Scientist: The target is an SRPBCC domain-containing protein: MATFRISTLVAASPEHVFATWTDLDRYPEWIGGVTRVSDLVGSIDVPGSRYTLWFGRMASPTEILEVERPRHIRTRFGNAILKGESDVRFTAEGEGTRIHQEFVTRGFIAGIFGRLFALGSYRGSFRGELETFRKLVERDAPRRG

The starting design is a 76-residue minibinder: NELDGYSKEEKIRVLKQVIRILLMQAVKNGYSPEELEKLKKDMKIVFKEAQEELGLTEEEDIEEIDDFIDELFDQQ

The predicted pose of the binder on its target:
């Protein structure tokens, strides 16, 4: 089991940040490797709702476990490469929003990533994705001319 | 583990996919040549350990993964 904790400050309101985070059609813009999202059953605001992330031809089924707009979303995901949960919290901080994300990964493949991380040779992709997300949100939310 | 029940060929295929993903991420995240060389070395250690845990202990199988790592890094 491996746990990754990542944080960034985004210059936008919690409502805007959360709305962008949960806009499934935009996932290919910032989630590394995602090419499309399909098969939504339910809605992003309802626990138990499901959808599929596609990494090319590889499906990653995803289920919403908990959600409290605009402060919190927790999801479970899995494929042959990576299985786990993502817990994301959005807290107002100054004029912006602090995103705190915790990834918990399980299984044999997660052990490989964890071993490389412990050896100092692998930094993970999650920080890069979160930075891309920050730039996307800040570009799209210009309230001050 | 999530690979229980996979054939030897399927296990090797999954490991190769993980290797591809790790290298793609390192390149995308701007790893220096020194960082890439360290990653390559550590991947050989970690993937040999992974193969042993999966029961893929034949010399031929170990060489296949090592050669694949070398081949991919040489393409960078």
């Amino acid at each position: 089991m491996a746990t990754f904790r990542i944080s960034t400050l985004v210059a936008a309101s919690p409502e805007h940040v959360f709305a962008t985070w949960t806009d499934l059609d935009r996932y290919p813009e910032w989630i590394g490797g995602v090419t499309r999202v399909s098969d939504l059953v339910g809605s992003i605001d309802v626990p138990g709702s499901r959808y599929t992330l596609w990494f090319g031809r590889m499906a990653s089924p995803t289920e919403i476990l908990e959600v409290e707009r605009p402060r919190h979303i927790r999801t479970r995901f899995g494929n042959a490469i990576l299985k786990g949960e993502s817990d994301v919290r959005f807290t107002a901080e100054g004029e912006g929003t602090r995103i705190h994300q915790e990834f918990v990964t399980r299984g044999f493949i997660a052990g490989i990533f964890g071993r490389l991380f412990a050896l100092g040779s692998y930094r993970g992709s999650f920080r890069g994705e979160l930075e891309t997300f920050r730039k996307l949100v800040e570009r799209d939310a210009p309230r001050r001319g | 583990n999530e690979l229980d029940g996979y054939s030897k060929e399927e296990k090797i295929r999954v490991l190769k996919q993980v290797i591809r993903i790790l290298l793609m991420q390192a390149v995308k995240n701007g790893y220096s040549p020194e960082e890439l060389e360290k990653l390559k070395k550590d991947m050989k250690i970690v993937f040999k350990e992974a193969q042993e845990e999966l029961g893929l202990t034949e010399e031929e199988d170990i060489e296949e993964i090592d050669d694949f790592i070398d081949e991919l890094f040489d393409q960078q």

How does it sit?

Colleague: Every structure and effect here comes from a computed assessment of the interface, not from measurement. Two binder helices cover a hydrophobic patch formed by the target's Phe108, Ile109, Ile112, Phe113 and Leu116, with polar contacts around the edge.

Scientist: Could phenylalanine in place of Leu3, with isoleucine in place of Leu22, tighten the binder's hold?

Colleague: No, the predicted hold stays similar. Phe3, in the opening loop, reaches beyond target Phe108 to Ile81 and Ile109, while Ile22, in the first helix, keeps leucine's partners. Neither is kept.

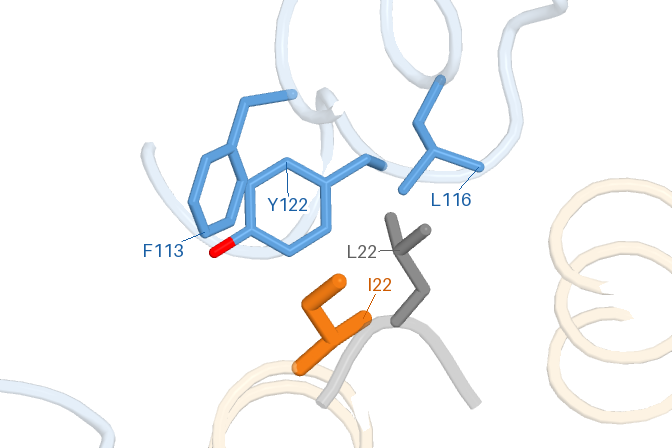
Isoleucine (orange) in place of Leu22 (gray), with target Phe113, Leu116 and Tyr122 (blue). In every panel, a dashed line is a polar contact in that particular model; the text counts only contacts that most of the models share.

Scientist: Where does the mutant with arginine in place of Val46 and tyrosine in place of Glu53 stand?

Colleague: Far behind the start, by prediction. In the second helix, Val46 rested against target Ile112, Arg115 and Leu116, and Glu53 against Phe108. The mutant cannot be placed reliably, so burying a charge is only a possible explanation.

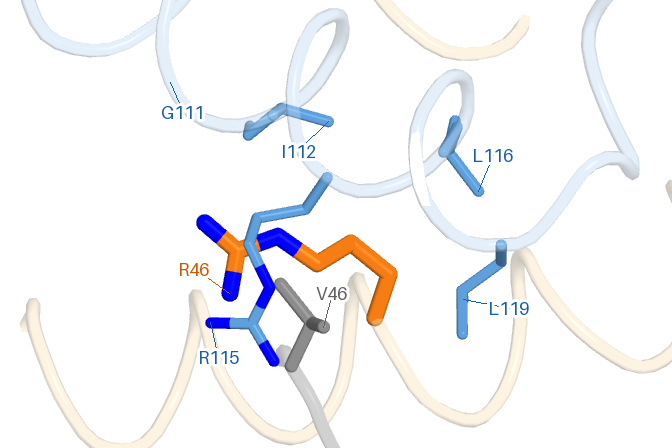
Arginine in place of Val46, with target Ile112, Arg115 and Leu116.

Scientist: Is valine in place of Ile21, with alanine in place of Met24, an upgrade?

Colleague: No, a predicted sidegrade. Both first-helix positions had little contact to lose. Val21 meets target Phe55 and Ala24 grazes Gly33, but the start remains the running best.

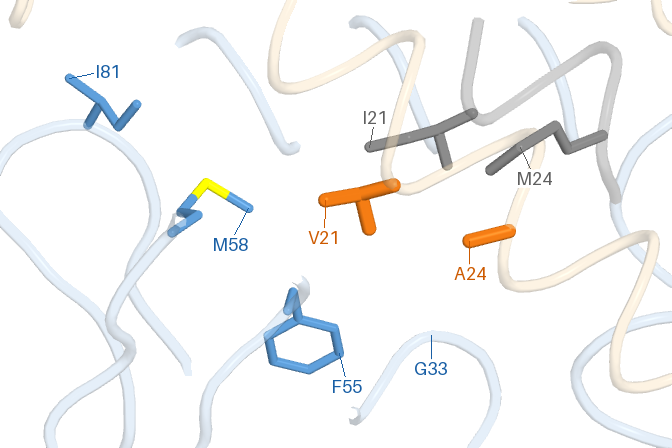
Valine in place of Ile21 and alanine in place of Met24, with target Gly33, Phe55, Met58 and Ile81.

Scientist: Could phenylalanine in place of Leu22 give a tighter hold?

Colleague: No, the modelled hold is similar, so leucine stays. The ring adds target Ile112 to leucine's contacts, but binder Val18 loses target Phe113, perhaps offsetting the gain.

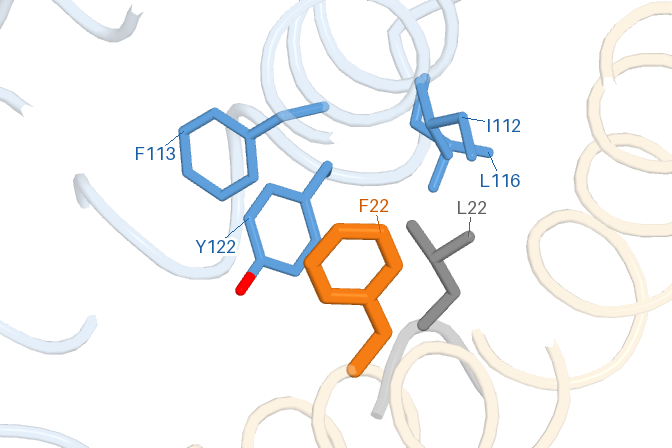
Phenylalanine in place of Leu22, with target Ile112, Phe113, Leu116 and Tyr122.

Scientist: Where does phenylalanine in place of Leu3, with tyrosine in place of Asn29, stand?

Colleague: Ahead in predicted binding, and both carry forward. Asn29, ending the first helix, made a backbone hydrogen bond to target Arg123. Tyrosine lies against target Gly32, Ser125, Gly128 and Glu129 and hydrogen-bonds to the backbone of Trp30 and Gly32. Glycines plausibly leave room for its flat ring. Phe3 repeats its earlier contacts, which hints that tyrosine matters more, though neither is tested alone.

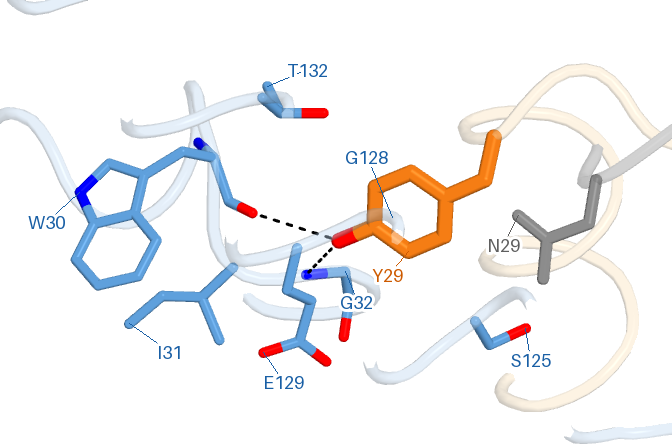
Tyrosine in place of Asn29, with target Trp30, Gly32, Ser125, Gly128 and Glu129.

Scientist: Is leucine in place of Gln17, with phenylalanine in place of Leu54, an upgrade?

Colleague: No, a computed sidegrade, and neither is kept. Gln17, in the first helix, leaned on target Met58, which leucine only brushes. Position 54, in the second, meets target Phe108 either way.

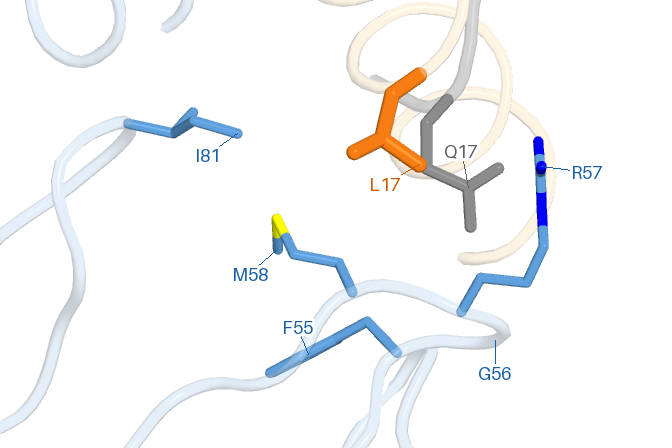
Leucine in place of Gln17, with target Arg57, Met58 and Ile81.

Scientist: Could serine in place of Lys28 tighten the hold?

Colleague: Yes, a tighter hold is predicted, and serine stays. The first-helix lysine touched target Trp30 and bonded to Glu29's backbone, whereas serine just grazes Gly32. Binder Tyr31 gains a bond to target Ser121's backbone, while Tyr29 loses its bond to Trp30. A smaller residue may let this end settle, but the contacts give no clear explanation.

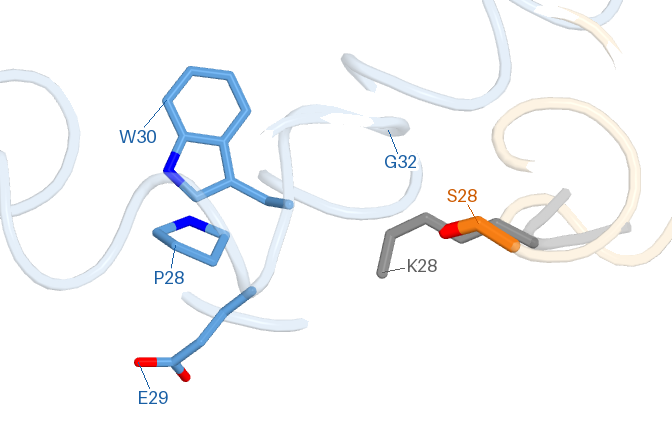
Serine in place of Lys28, with target Glu29, Trp30 and Gly32.

Scientist: How does leucine in place of Val14 compare with the running best?

Colleague: Level, by prediction, so valine remains. Both offer target Ile81 a hydrophobic contact from the first helix.

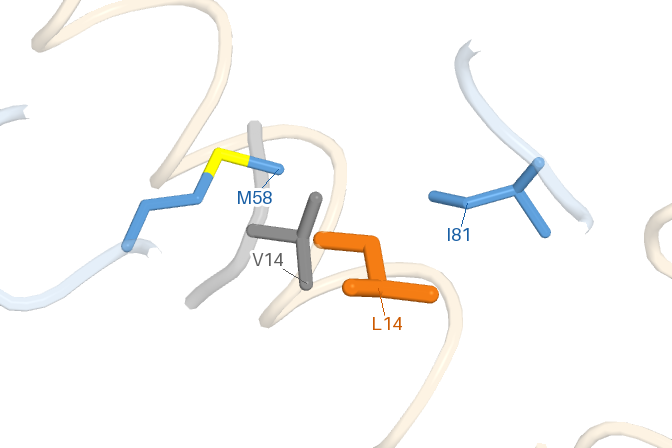
Leucine in place of Val14, with target Met58 and Ile81.

Scientist: Is aspartate in place of Gln17, with alanine in place of Met24, an upgrade?

Colleague: Yes, a predicted upgrade, and both are kept. Position 17 trades contact with target Met58 for a salt bridge to Arg57, although binder Arg20 now sits near that positive charge. Ala24 eases off target Gly33. Charge pairing, which leucine could not offer, is a plausible cause, but alanine may contribute.

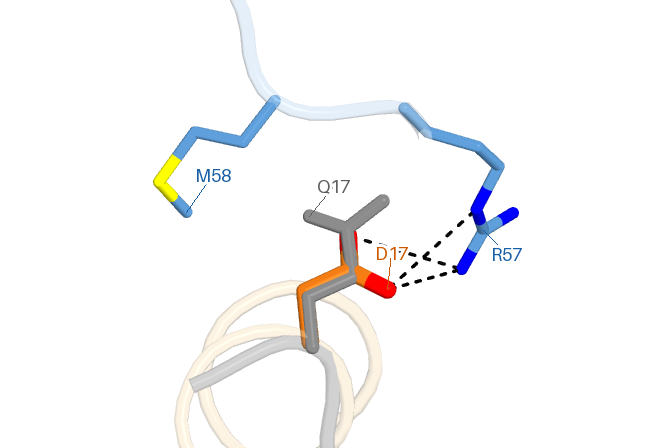
Aspartate in place of Gln17, with target Arg57 and Met58.

Scientist: Could arginine in place of Lys41 strengthen the hold?

Colleague: No, the expected hold is similar, and lysine stays. Neither side chain steadily reaches the target from this second-helix position.

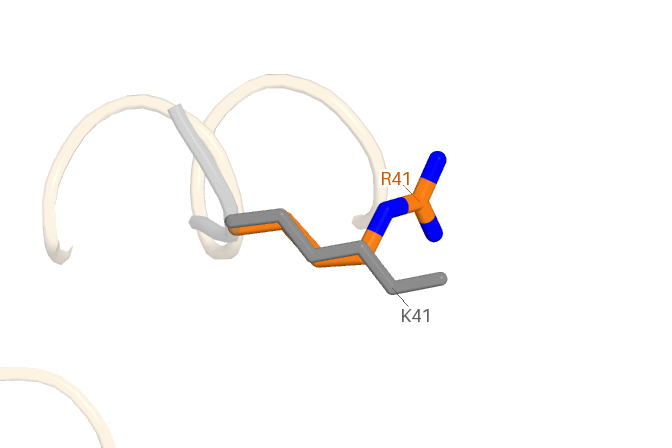
Arginine in place of Lys41, with no target residue near enough to draw.

Scientist: Where does the mutant with glutamine in place of Glu10, isoleucine in place of Leu22 and lysine in place of Pro33 stand?

Colleague: Ahead in the predictions, and all three carry forward. Ile22 keeps target Phe113 and Leu116 but loses Tyr122, and the other positions make no lasting contact before or after. The contacts don't explain the gain. Altered charge, or replacing proline in the second helix, might matter.

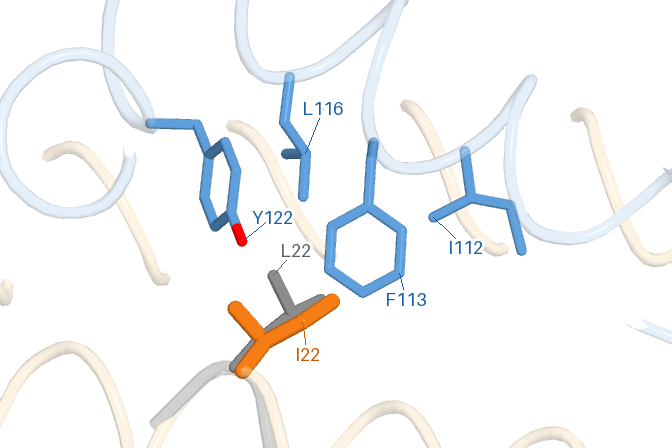
Isoleucine in place of Leu22, with target Ile112, Phe113, Leu116 and Tyr122.

Scientist: Is histidine in place of Val46 an upgrade?

Colleague: No, a large predicted downgrade, so valine stays. Histidine keeps target Arg115 and Leu116 but trades Ile112 for Leu119, and binder Ile22 loses target Leu116. A bigger, more polar side chain probably fits this hydrophobic spot poorly, consistent with the earlier arginine mutant.

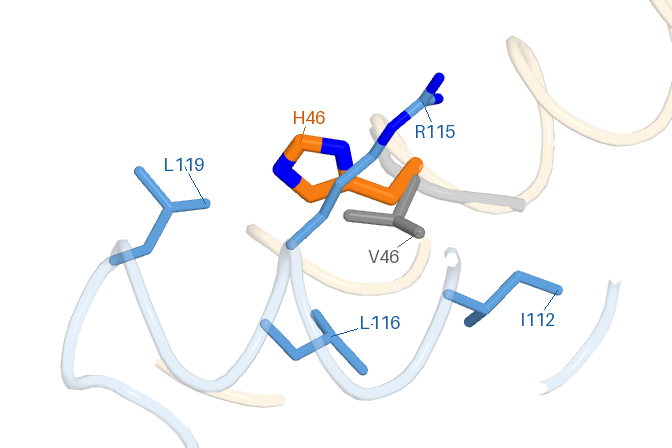
Histidine in place of Val46, with target Ile112, Arg115, Leu116 and Leu119.

Scientist: Could leucine in place of Ile12, with valine in place of Ile21, tighten the hold?

Colleague: No, the computed hold stays similar, and neither is kept. In the first helix, position 12 remains out of contact, while the shorter Val21 retains target Phe55 and gives up Met58.

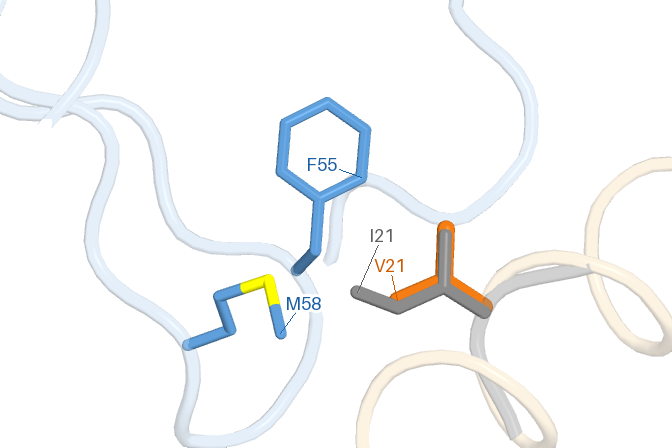
Valine in place of Ile21, with target Phe55 and Met58.

Scientist: Where does arginine in place of both Gln25 and Lys38 stand?

Colleague: Level with the running best, by prediction, so neither is adopted. In the first helix, Arg25 exchanges a hydrogen bond to target Tyr122 for a salt bridge to Glu129. In the second, Arg38 loses lysine's bond to target Leu119's backbone. Gains and losses may cancel.

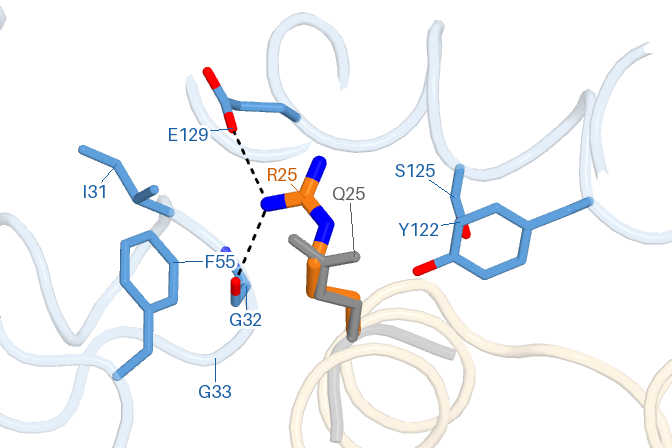
Arginine in place of Gln25, with target Gly32, Tyr122 and Glu129.

Scientist: Is tyrosine in place of both Ala26 and Glu49 an upgrade?

Colleague: No, a steep modelled downgrade, and both are dropped. Ala26, in the first helix, skimmed target Ser125. Tyrosine presses against Gly124 and Ser125 and bonds to Ser121's backbone. In the second helix, Tyr49 forfeits the salt bridge to target Arg115. Hydrophobic contacts elsewhere also disappear, so crowding, the lost charge pair or both could be responsible.

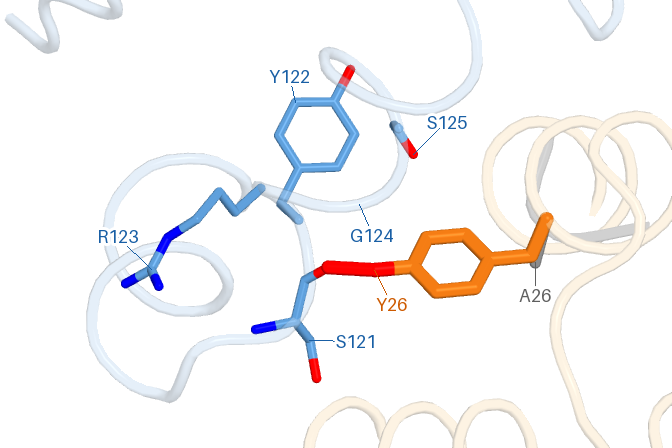
Tyrosine in place of Ala26, with target Ser121, Gly124 and Ser125.

Scientist: Could methionine in place of Val14, lysine in place of Val27 and asparagine in place of Tyr29 tighten the hold?

Colleague: No, a much looser hold is predicted, and none is kept. Along the first helix, Met14 still meets target Ile81, and position 27 has no steady partner either way. Asn29 bonds to target Arg123 and Glu129 but loses the ring's contacts with Gly32 and Ser125. That loss is the likeliest cause, though it isn't isolated.

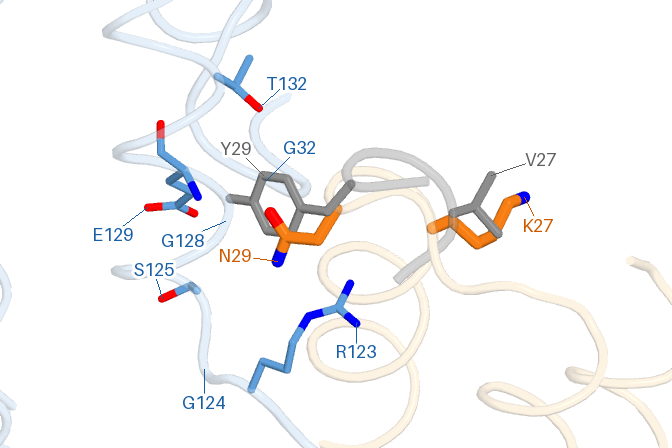
Asparagine in place of Tyr29 and lysine in place of Val27, with target Gly32, Arg123, Ser125, Gly128 and Glu129.

Scientist: Which design is best overall?

Colleague: The one carrying Phe3, Gln10, Asp17, Ile22, Ala24, Ser28, Tyr29 and Lys33, predicted to bind far better than the start: NEFDGYSKEQKIRVLKDVIRIILAQAVSYGYSKEELEKLKKDMKIVFKEAQEELGLTEEEDIEEIDDFIDELFDQQ

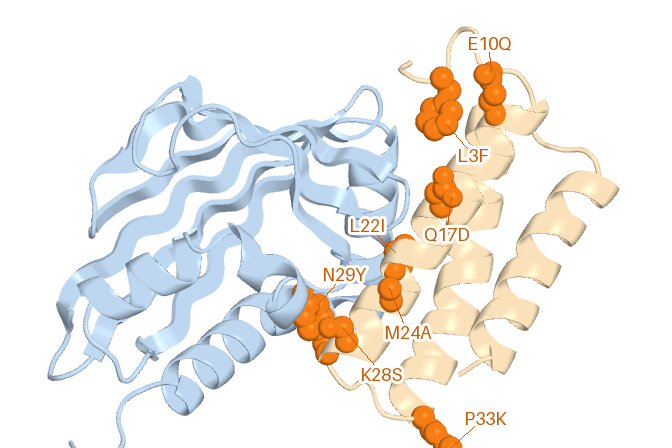
The final complex, with the target pale blue, the binder pale orange and the substituted side chains as orange spheres.

Scientist: What does this target want from a binder?

Colleague: The predictions favor hydrophobic cover for the target's Phe108 to Leu116 stretch, supplied by binder Phe3, Val18, Ile22, Met43, Val46, Phe47, Ala50 and Leu54, with position 46 small and nonpolar. At the edges, they favor designs with tyrosine at 29 against target Gly32 and Gly128, serine over lysine at 28, and acids at 17 and 49 facing target Arg57 and Arg115. Binder positions 14, 21 and 22 tolerate the hydrophobic alternatives tried.

The clearest thing to avoid is a bulky polar residue at 46. Less certainly, because those substitutions came with others, the predictions also discourage enlarging Ala26, removing Glu49's charge and giving up Tyr29.